# Fitting a nanobody to a ribosomal protein domain

How does a binder cover a patch of helices where oily side chains sit right beside positive charges? Burying the nonpolar surface generally helps, but a lysine or arginine that loses its water needs a polar partner in return. That is the problem for this 123-residue nanobody, whose target is a ribosomal protein eL8/eL30/eS12/Gadd45 domain-containing protein from Selenomonadaceae.

Target sequence: MNEQKIFNLLGMAQRAGRIASGDFAVTKAVEGKKARLLLVAKDASEETRKRYRQLAAKAKIELFYLGDRELLGHCIGKDFRAVAAVLDAGFANAIAKHCRSDSDTGVD

Starting nanobody: QVQLVESGGGMVQPGGSLRLSCAASGFTLSSNNMHWVRRAPGKGPEWVSTIDSWDGDTYYADSVKGRFTISRDNAKNTLYLQMNSLKPEDTALYYCAKYLHDYYPKKNDLGYWGQGTQVTVSS

Here is the predicted structure of the unmutated complex.
Amino acid sequence: MNEQKIFNLLGMAQRAGRIASGDFAVTKAVEGKKARLLLVAKDASEETRKRYRQLAAKAKIELFYLGDRELLGHCIGKDFRAVAAVLDAGFANAIAKHCRSDSDTGVD
Amino acid sequence: QVQLVESGGGMVQPGGSLRLSCAASGFTLSSNNMHWVRRAPGKGPEWVSTIDSWDGDTYYADSVKGRFTISRDNAKNTLYLQMNSLKPEDTALYYCAKYLHDYYPKKNDLGYWGQGTQVTVSS
């Protein structure tokens, strides 16, 4: 996983207005069928991870674990964020590609 | 000092084409993520396209995908937006932009852009 590239893409997507972050906004984006990809901080609670795995599975959206809450928040100009949703297909595909390319070293 | 000068706008019929240019000075264009943003009459800014400095990958708003192409000429320190199959809803003032930080590592969100170049699409 090339985390530097992923964080760069997240920052650009945020400037493009194509990121929702935090529980309320992400849930609304998924329910409104605007979310294309979910990113969950690796240090999020098990309850949080389970919630978003279930939400992503129901909506048939890919989900990846990335960084920690501080880093995920920072790359999009926020403090702490356990979750973010990418709302643009182009950014989502590019981010997912880099998340999956780290699977070259293994799953998860 | 950072300067961005947009040009190439004009009046065109629906289905027509224009190429916008953005001449950059005071920084190396190829070392920065570069963006096109537009403002239609009475509306706020709308992101149009981005080119990534890392690898040159490009990204587009859904409303312009397949019709617009962002590119750069590093030797001329110039950004371009090729606009094809223009529609009346593309009518806007077009700006190129660079930001100090794309990652938002700080609260201060400094952006640089020029005066814009007007694109008008009407029959």

All structures and outcomes here come from computation, and none was measured in an experiment. Each round applies script-chosen swaps to the working design, the best nanobody so far. Numbering is sequential along each chain and follows no antibody scheme. Residues belong to the nanobody unless marked as the target's.

## Round 1: D52Y, Y59H, Y104E

In CDR2, D52 forms a salt bridge with target K5 and touches target M12, while Y59 lies against the target's L9, G90, F91 and A94. In CDR3, Y104 grazes target H74 and C75.

Predicted binding is greatly reduced, and the variant cannot be placed reliably. Losing a charge pair while shrinking a well-seated ring may be responsible.

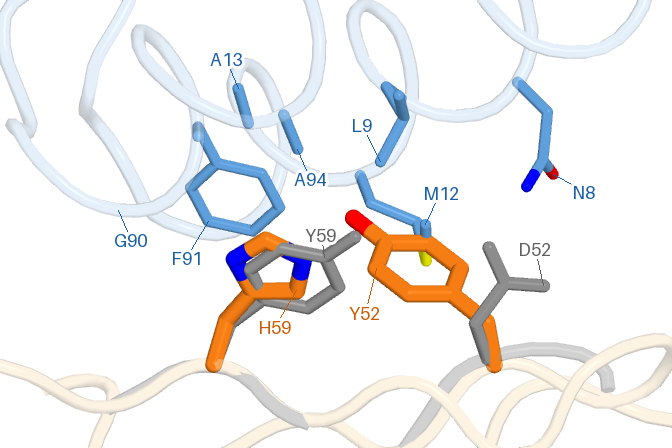
D52Y and Y59H overlaid on the earlier pose near target L9, M12 and F91, with old side chains gray, new ones orange and target residues blue. In every panel, a dashed line is a polar contact in that particular model; the text counts only contacts that most of the models share.

## Round 2: N33D, Y104V

N33 in CDR1 hydrogen-bonds to target N8 and rests on target M12. Y104 sits at the edge of target H74 and C75.

The pair is computed to be strongly unfavorable. No dependable structure emerges, though a charge beside methionine or the missing ring could each be costly.

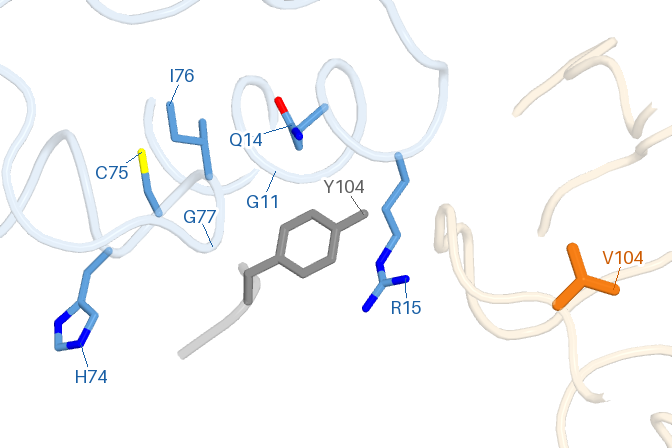
Y104V superimposed on the earlier pose, near target R15, H74 and C75.

## Round 3: N33L, D55L, Y104H

N33 and Y104 change again, along with D55, a CDR2 residue that pairs with target K5.

Predicted affinity is much lower, and the binding geometry is uncertain. Leucine can supply neither the hydrogen bond of N33 nor the charge of D55, which may explain the drop.

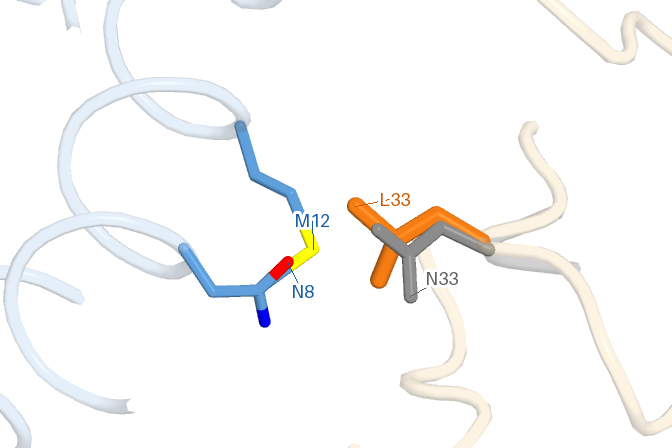
N33L laid onto the earlier pose beside target N8 and M12.

## Round 4: Y103L, P105H

In CDR3, Y103 leans on target F7 and N8, and P105 just reaches target H74.

This variant is expected to be a far weaker binder, with no trustworthy placement. Proline restricts the backbone, so replacing it might unsettle the loop.

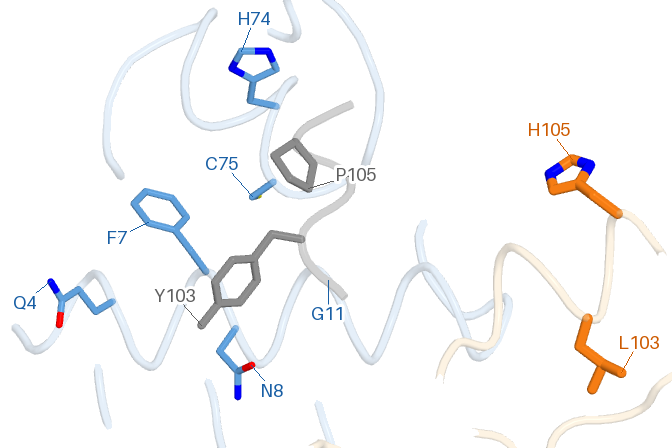
Y103L and P105H overlaid on the earlier pose near target F7, N8 and H74.

## Round 5: L100A, H101N

Also in CDR3, L100 has no lasting contact with the target, while H101 makes a backbone hydrogen bond to target R15.

Predicted affinity increases, and both swaps enter the working design. A100 stays off the target, N101 keeps the hydrogen bond, and K107 gains a salt bridge to target D79. The smaller side chains may let the loop settle differently.

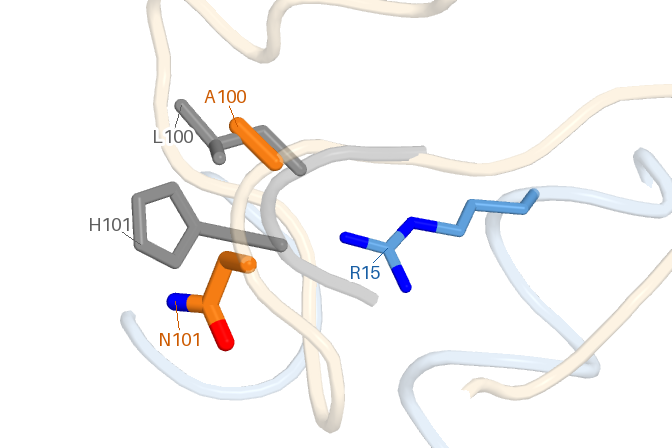
H101N and L100A with target R15.

## Round 6: W54F, K106R

W54 in CDR2 rests against target Q4 and K5, and K106 in CDR3 brushes target G77.

Predicted binding is essentially unchanged, and neither swap is kept. F54 has no steady contact, R106 skims target H74, and D102 gains a backbone hydrogen bond to target R15. The tryptophan's contacts appear to be dispensable or compensated here.

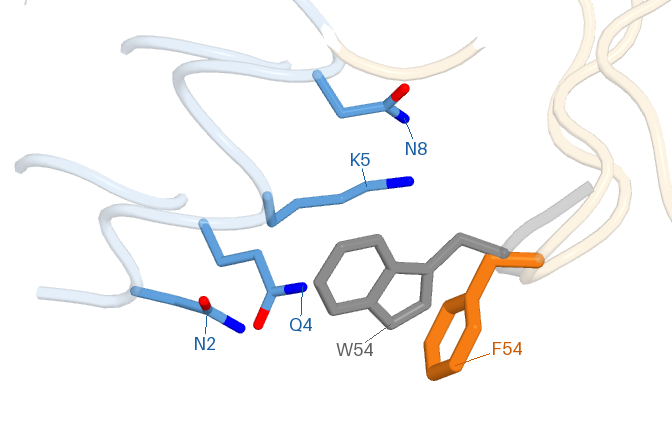
W54F beside target Q4, K5 and N8.

## Round 7: N33S, Y59V, Y104G

N33 bonds to target N8, and Y59 covers the patch around target F91. In the working design, Y104 now lies on target H74 and C75 and makes a backbone hydrogen bond to target R15.

Predicted affinity decreases sharply, leaving no reliable pose. All three replacements are smaller and probably leave the surface poorly filled.

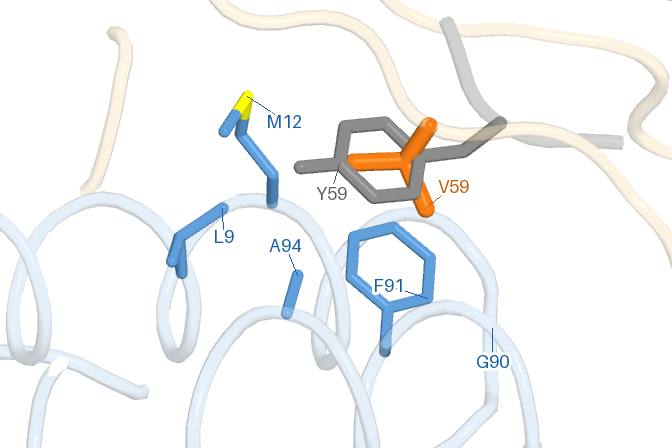
Y59V with target L9, G90, F91 and A94.

## Round 8: N32H, N101G

N32 in CDR1 makes no regular target contact, and N101 holds the backbone hydrogen bond to target R15.

The swaps are computed to be unfavorable. H32 stays clear of the target, and G101 only grazes that arginine. Glycine's flexibility may loosen the backbone that made the bond.

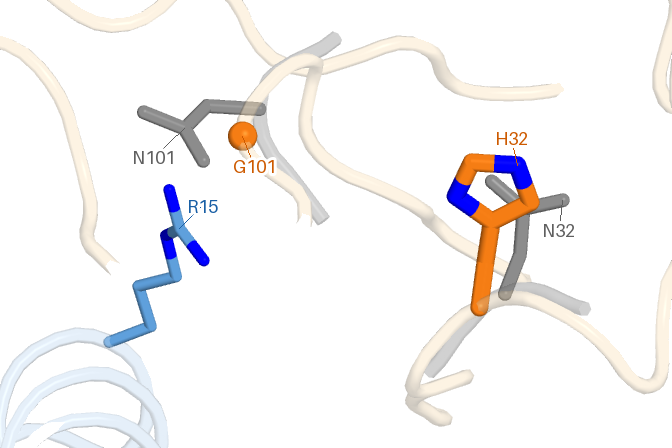
N101G and N32H with target R15.

## Round 9: Y99K, Y103D, Y104L, P105G

These CDR3 residues span much of the site. Y99 meets target R15, Y103 meets target N8, Y104 covers target H74 and C75, and P105 nestles among target G11, Q14, R15 and I76.

Predicted binding is severely reduced, with no credible complex to inspect. Removing three aromatic rings and a proline probably costs both packing and loop shape.

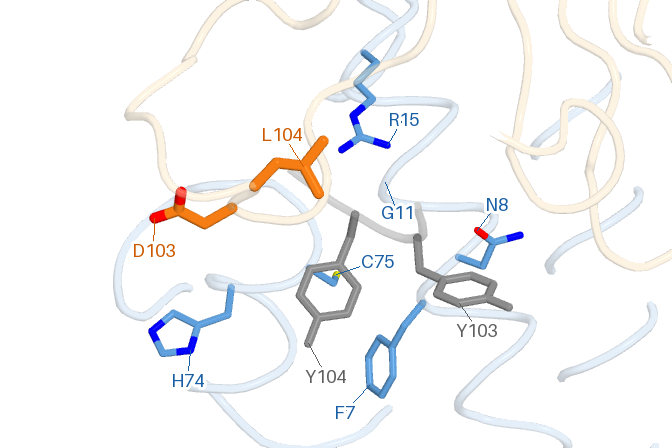
Y103D and Y104L superimposed on the earlier pose near target F7, N8, H74 and C75.

## Round 10: T28R, W54F, Y104F

T28 in CDR1 has no steady partner. W54 touches target Q4 and K5, and Y104 contacts target R15, H74 and C75.

Predicted affinity is much higher, and all three swaps are carried forward. F104 gives up the backbone bond to target R15 but fits among target F7, L71, H74 and C75. Neither R28 nor F54 holds a contact. Elsewhere, D57 pairs with target K5, Y103 reaches target Q4 and F7, and K107 loses its salt bridge.

Dropping the tyrosine hydroxyl plausibly suits this largely nonpolar pocket, although the round does not isolate that swap.

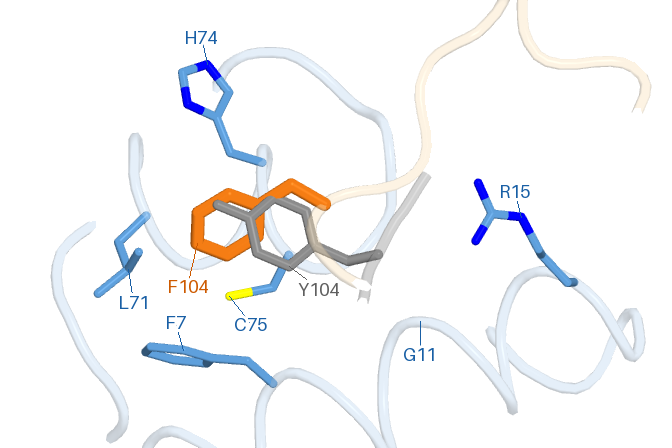
Y104F among target F7, L71, H74 and C75.

## Round 11: S30G, N32H, S53K, Y103T

S30 and N32 in CDR1 and S53 in CDR2 lack stable target contacts. Y103 lies across target Q4, F7 and N8.

Predicted binding is improved, and this becomes the working design. T103 retains target F7 and N8, and K53 lightly touches the latter. F54 now meets target Q4 and K5, while D52 and D57 lose their salt bridges to that lysine. The smaller threonine may make room for F54, but any of the four swaps could contribute.

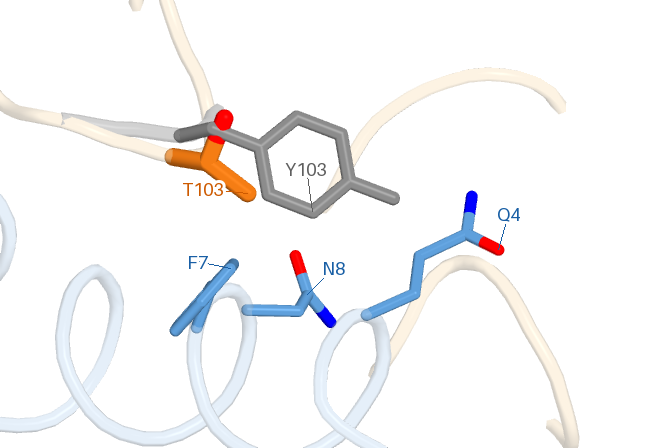
Y103T next to target Q4, F7 and N8.

## Round 12: F54I, D55Y, D109R

F54 covers target Q4, K5 and N8, and D55 pairs with the same lysine. D109 in CDR3 holds target R15 through a salt bridge and a backbone hydrogen bond.

The combination is computed to be highly unfavorable and yields no convincing pose. Charge is a likely cause, since two acids facing basic residues disappear and one becomes a potentially repulsive arginine.

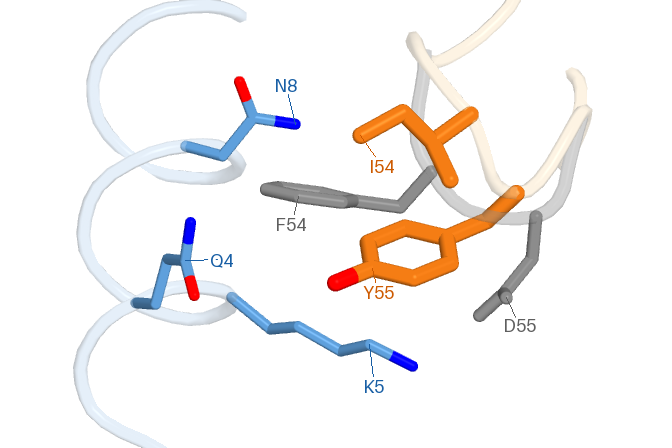
D55Y and F54I overlaid on the earlier pose beside target Q4, K5 and N8.

## Round 13: T103Y, F104Y, K106Y

T103 contacts target F7 and N8, F104 sits against target F7, H74 and C75, and K106 skims target R15.

Predicted affinity decreases. Y103 adds a hydrogen bond to target Q4, and Y106 spreads over target H74, G77, K78 and D79, bonding to the last. However, Y104 keeps only target C75, and D109 loses its backbone bond to target R15. The added contacts apparently fail to offset those losses.

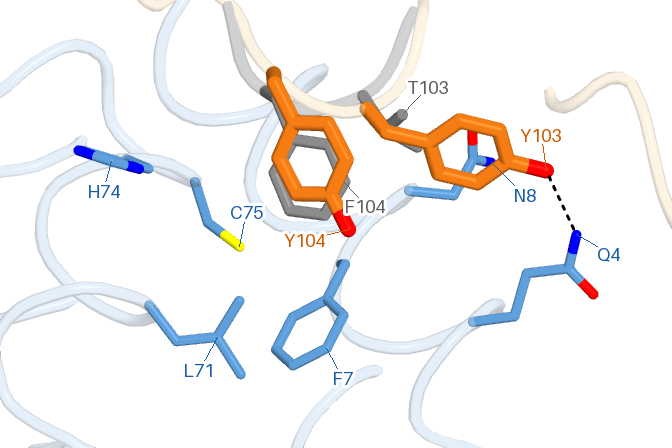
T103Y and F104Y with target Q4, F7, H74 and C75.

## Round 14: F54H, Y59L

F54 lies along target Q4, K5 and N8, and Y59 spans target L9, G90, F91 and A94.

The result is expected to be a much weaker binder. H54 loses target Q4, L59 loses target L9 and A94, and framework residue W47 slips off target R18. D52 regains its salt bridge to target K5, but that seems a poor substitute for broad aromatic coverage.

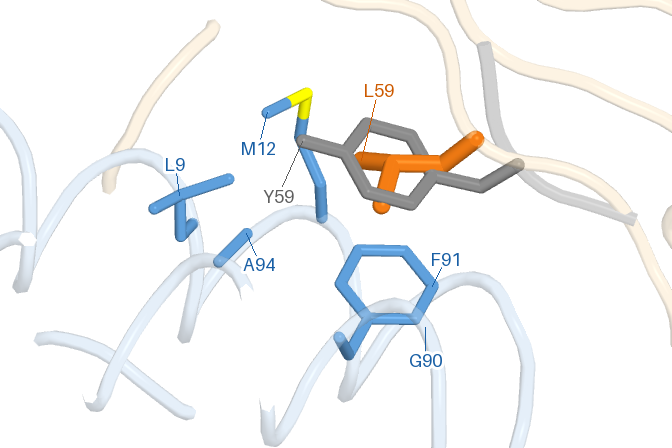
Y59L facing target L9, G90, F91 and A94.

## Round 15: Y99E, N101D, D102N

Y99 and N101 both engage target R15, while their CDR3 neighbor D102 lightly contacts target N8, G11 and M12.

Predicted affinity is far lower. E99 does form a salt bridge with the arginine, but D101 and N102 hold no contacts, and both T103 and F104 leave target F7. The loop seems to rearrange at a cost greater than the new charge pair repays.

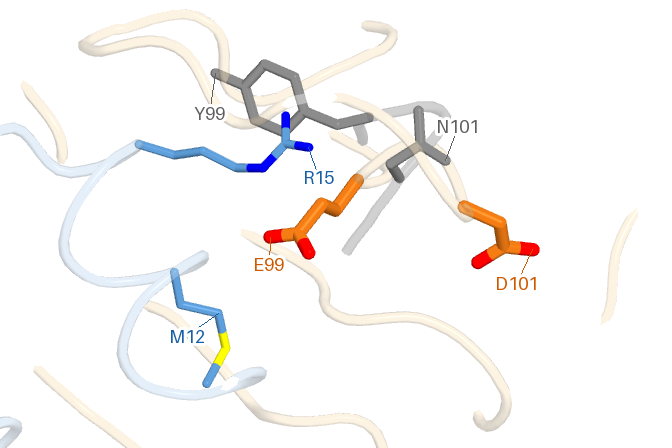
Y99E and N101D near target M12 and R15.

## Round 16: N33D, T103Y, F104Y, K106G

N33 contacts target N8 and M12, T103 and F104 share target F7, and K106 brushes target R15.

Predicted binding is markedly reduced. D33 preserves the asparagine's contacts, but Y103 only grazes target Q4 and N8, Y104 keeps just target H74, and G106 has no steady partner. Poorer seating of CDR3 is a plausible cause, perhaps compounded by burying the charge of D33.

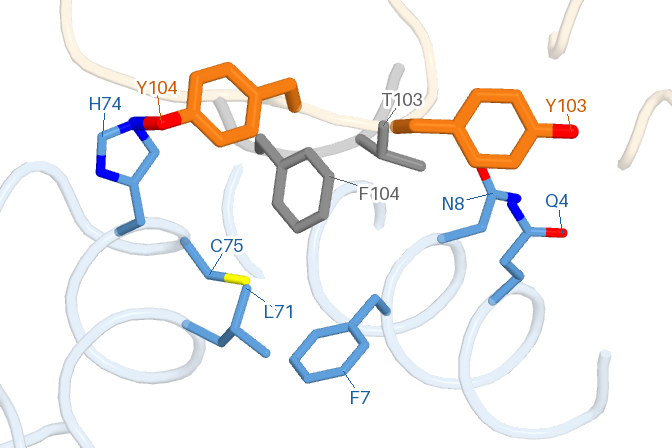
F104Y and T103Y near target F7, N8, H74 and C75.

## Round 17: Y59K, N101R

Y59 occupies the nonpolar patch around target F91, and N101 bonds to target R15.

These swaps are computed to be very unfavorable, and no reliable arrangement is found. Lysine is probably a poor match for the oily patch, and the new arginine may repel the target's own.

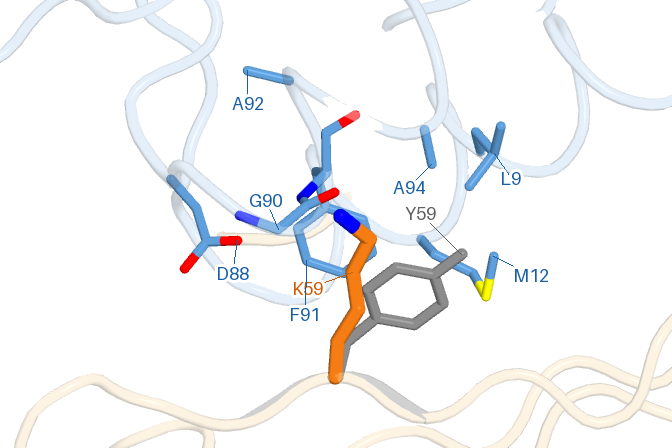
Y59K laid onto the earlier pose near target L9, F91 and A94.

## Round 18: Y99H, F104Y

Y99 rests on target R15, and F104 meets target F7, H74 and C75.

Predicted affinity decreases steeply. H99 still touches the arginine, but Y104 now contacts target F7 and L71, leaving target H74 and C75, and T103 loses its contacts. This again suggests that the hydroxyl fits badly, though H99 may share the blame.

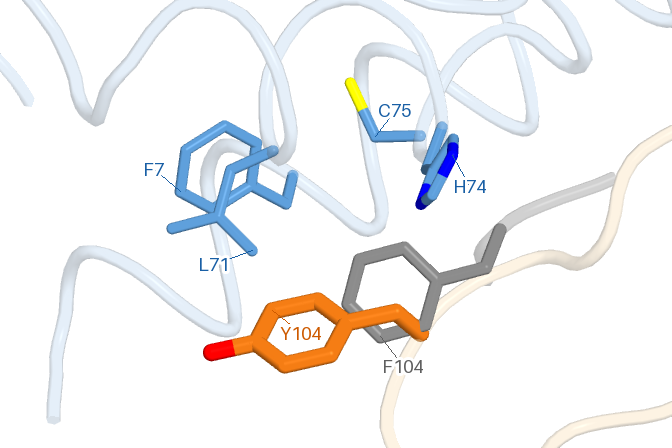
F104Y with target F7, L71, H74 and C75.

## Round 19: N33F, D52P, D55S, D109L

N33 and D52 both hydrogen-bond to target N8 and touch target M12. D55 and D109 pair with target K5 and R15, respectively.

Predicted binding is greatly reduced, with no well-defined complex. The likely reason is that polar groups across the target helix lose their partners all at once.

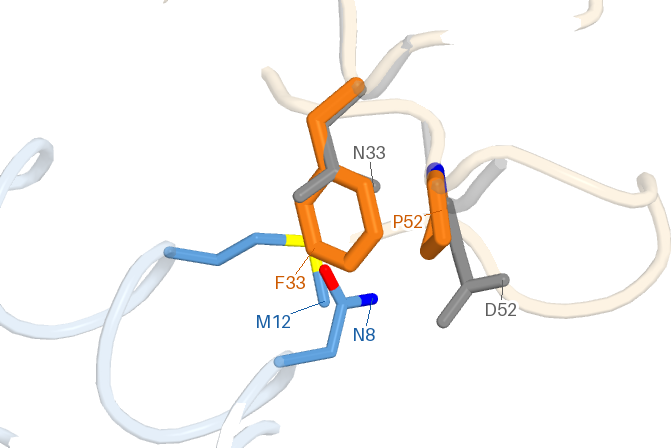
N33F and D52P superimposed on the earlier pose beside target N8 and M12.

## The resulting design

The best design is the one from round 11, carrying T28R, S30G, N32H, S53K, W54F, L100A, H101N, Y103T and Y104F. Its interface is modelled with confidence, and it is expected to be a much stronger binder than the starting nanobody.

Final sequence: QVQLVESGGGMVQPGGSLRLSCAASGFRLGSHNMHWVRRAPGKGPEWVSTIDKFDGDTYYADSVKGRFTISRDNAKNTLYLQMNSLKPEDTALYYCAKYANDTFPKKNDLGYWGQGTQVTVSS

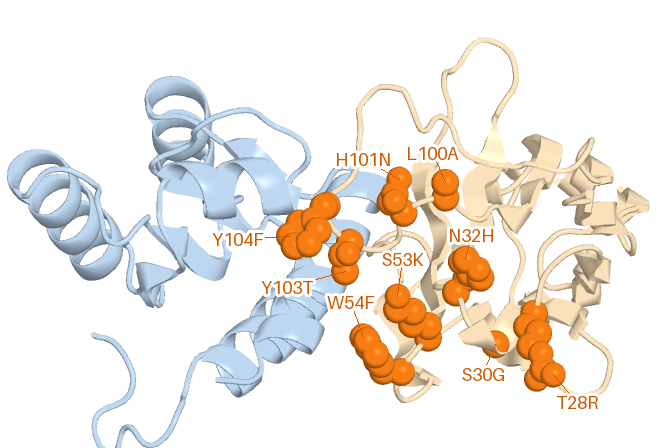
The whole final complex, with the target pale blue, the nanobody pale orange and side chains that differ from the start as orange spheres.

## What this target wants

Because the swaps came in groups, preferences at single positions are inferences. The predictions favor aromatic rings on two largely nonpolar patches: phenylalanine at 104 against target F7, H74 and C75, and tyrosine at 59 across target L9, G90, F91 and A94. W47, which was never varied, also covers target F91. A compact T103 and a rigid P105 flank F104, while F54 lies along target Q4, K5 and N8.

Between the patches, the predictions favor matched polar partners. N33 and D52 hydrogen-bond to target N8, acidic D55 meets target K5, and target R15 is held by the ring of Y99, a backbone bond from N101 and acidic D109.

They disfavor combinations that restore the hydroxyl at 104, shrink or charge position 59, remove the acids at 55 and 109, or put positive charge at 99, 101 or 109 beside target R15. An added salt bridge or hydrogen bond is not predicted to rescue a design whose aromatic packing has slipped.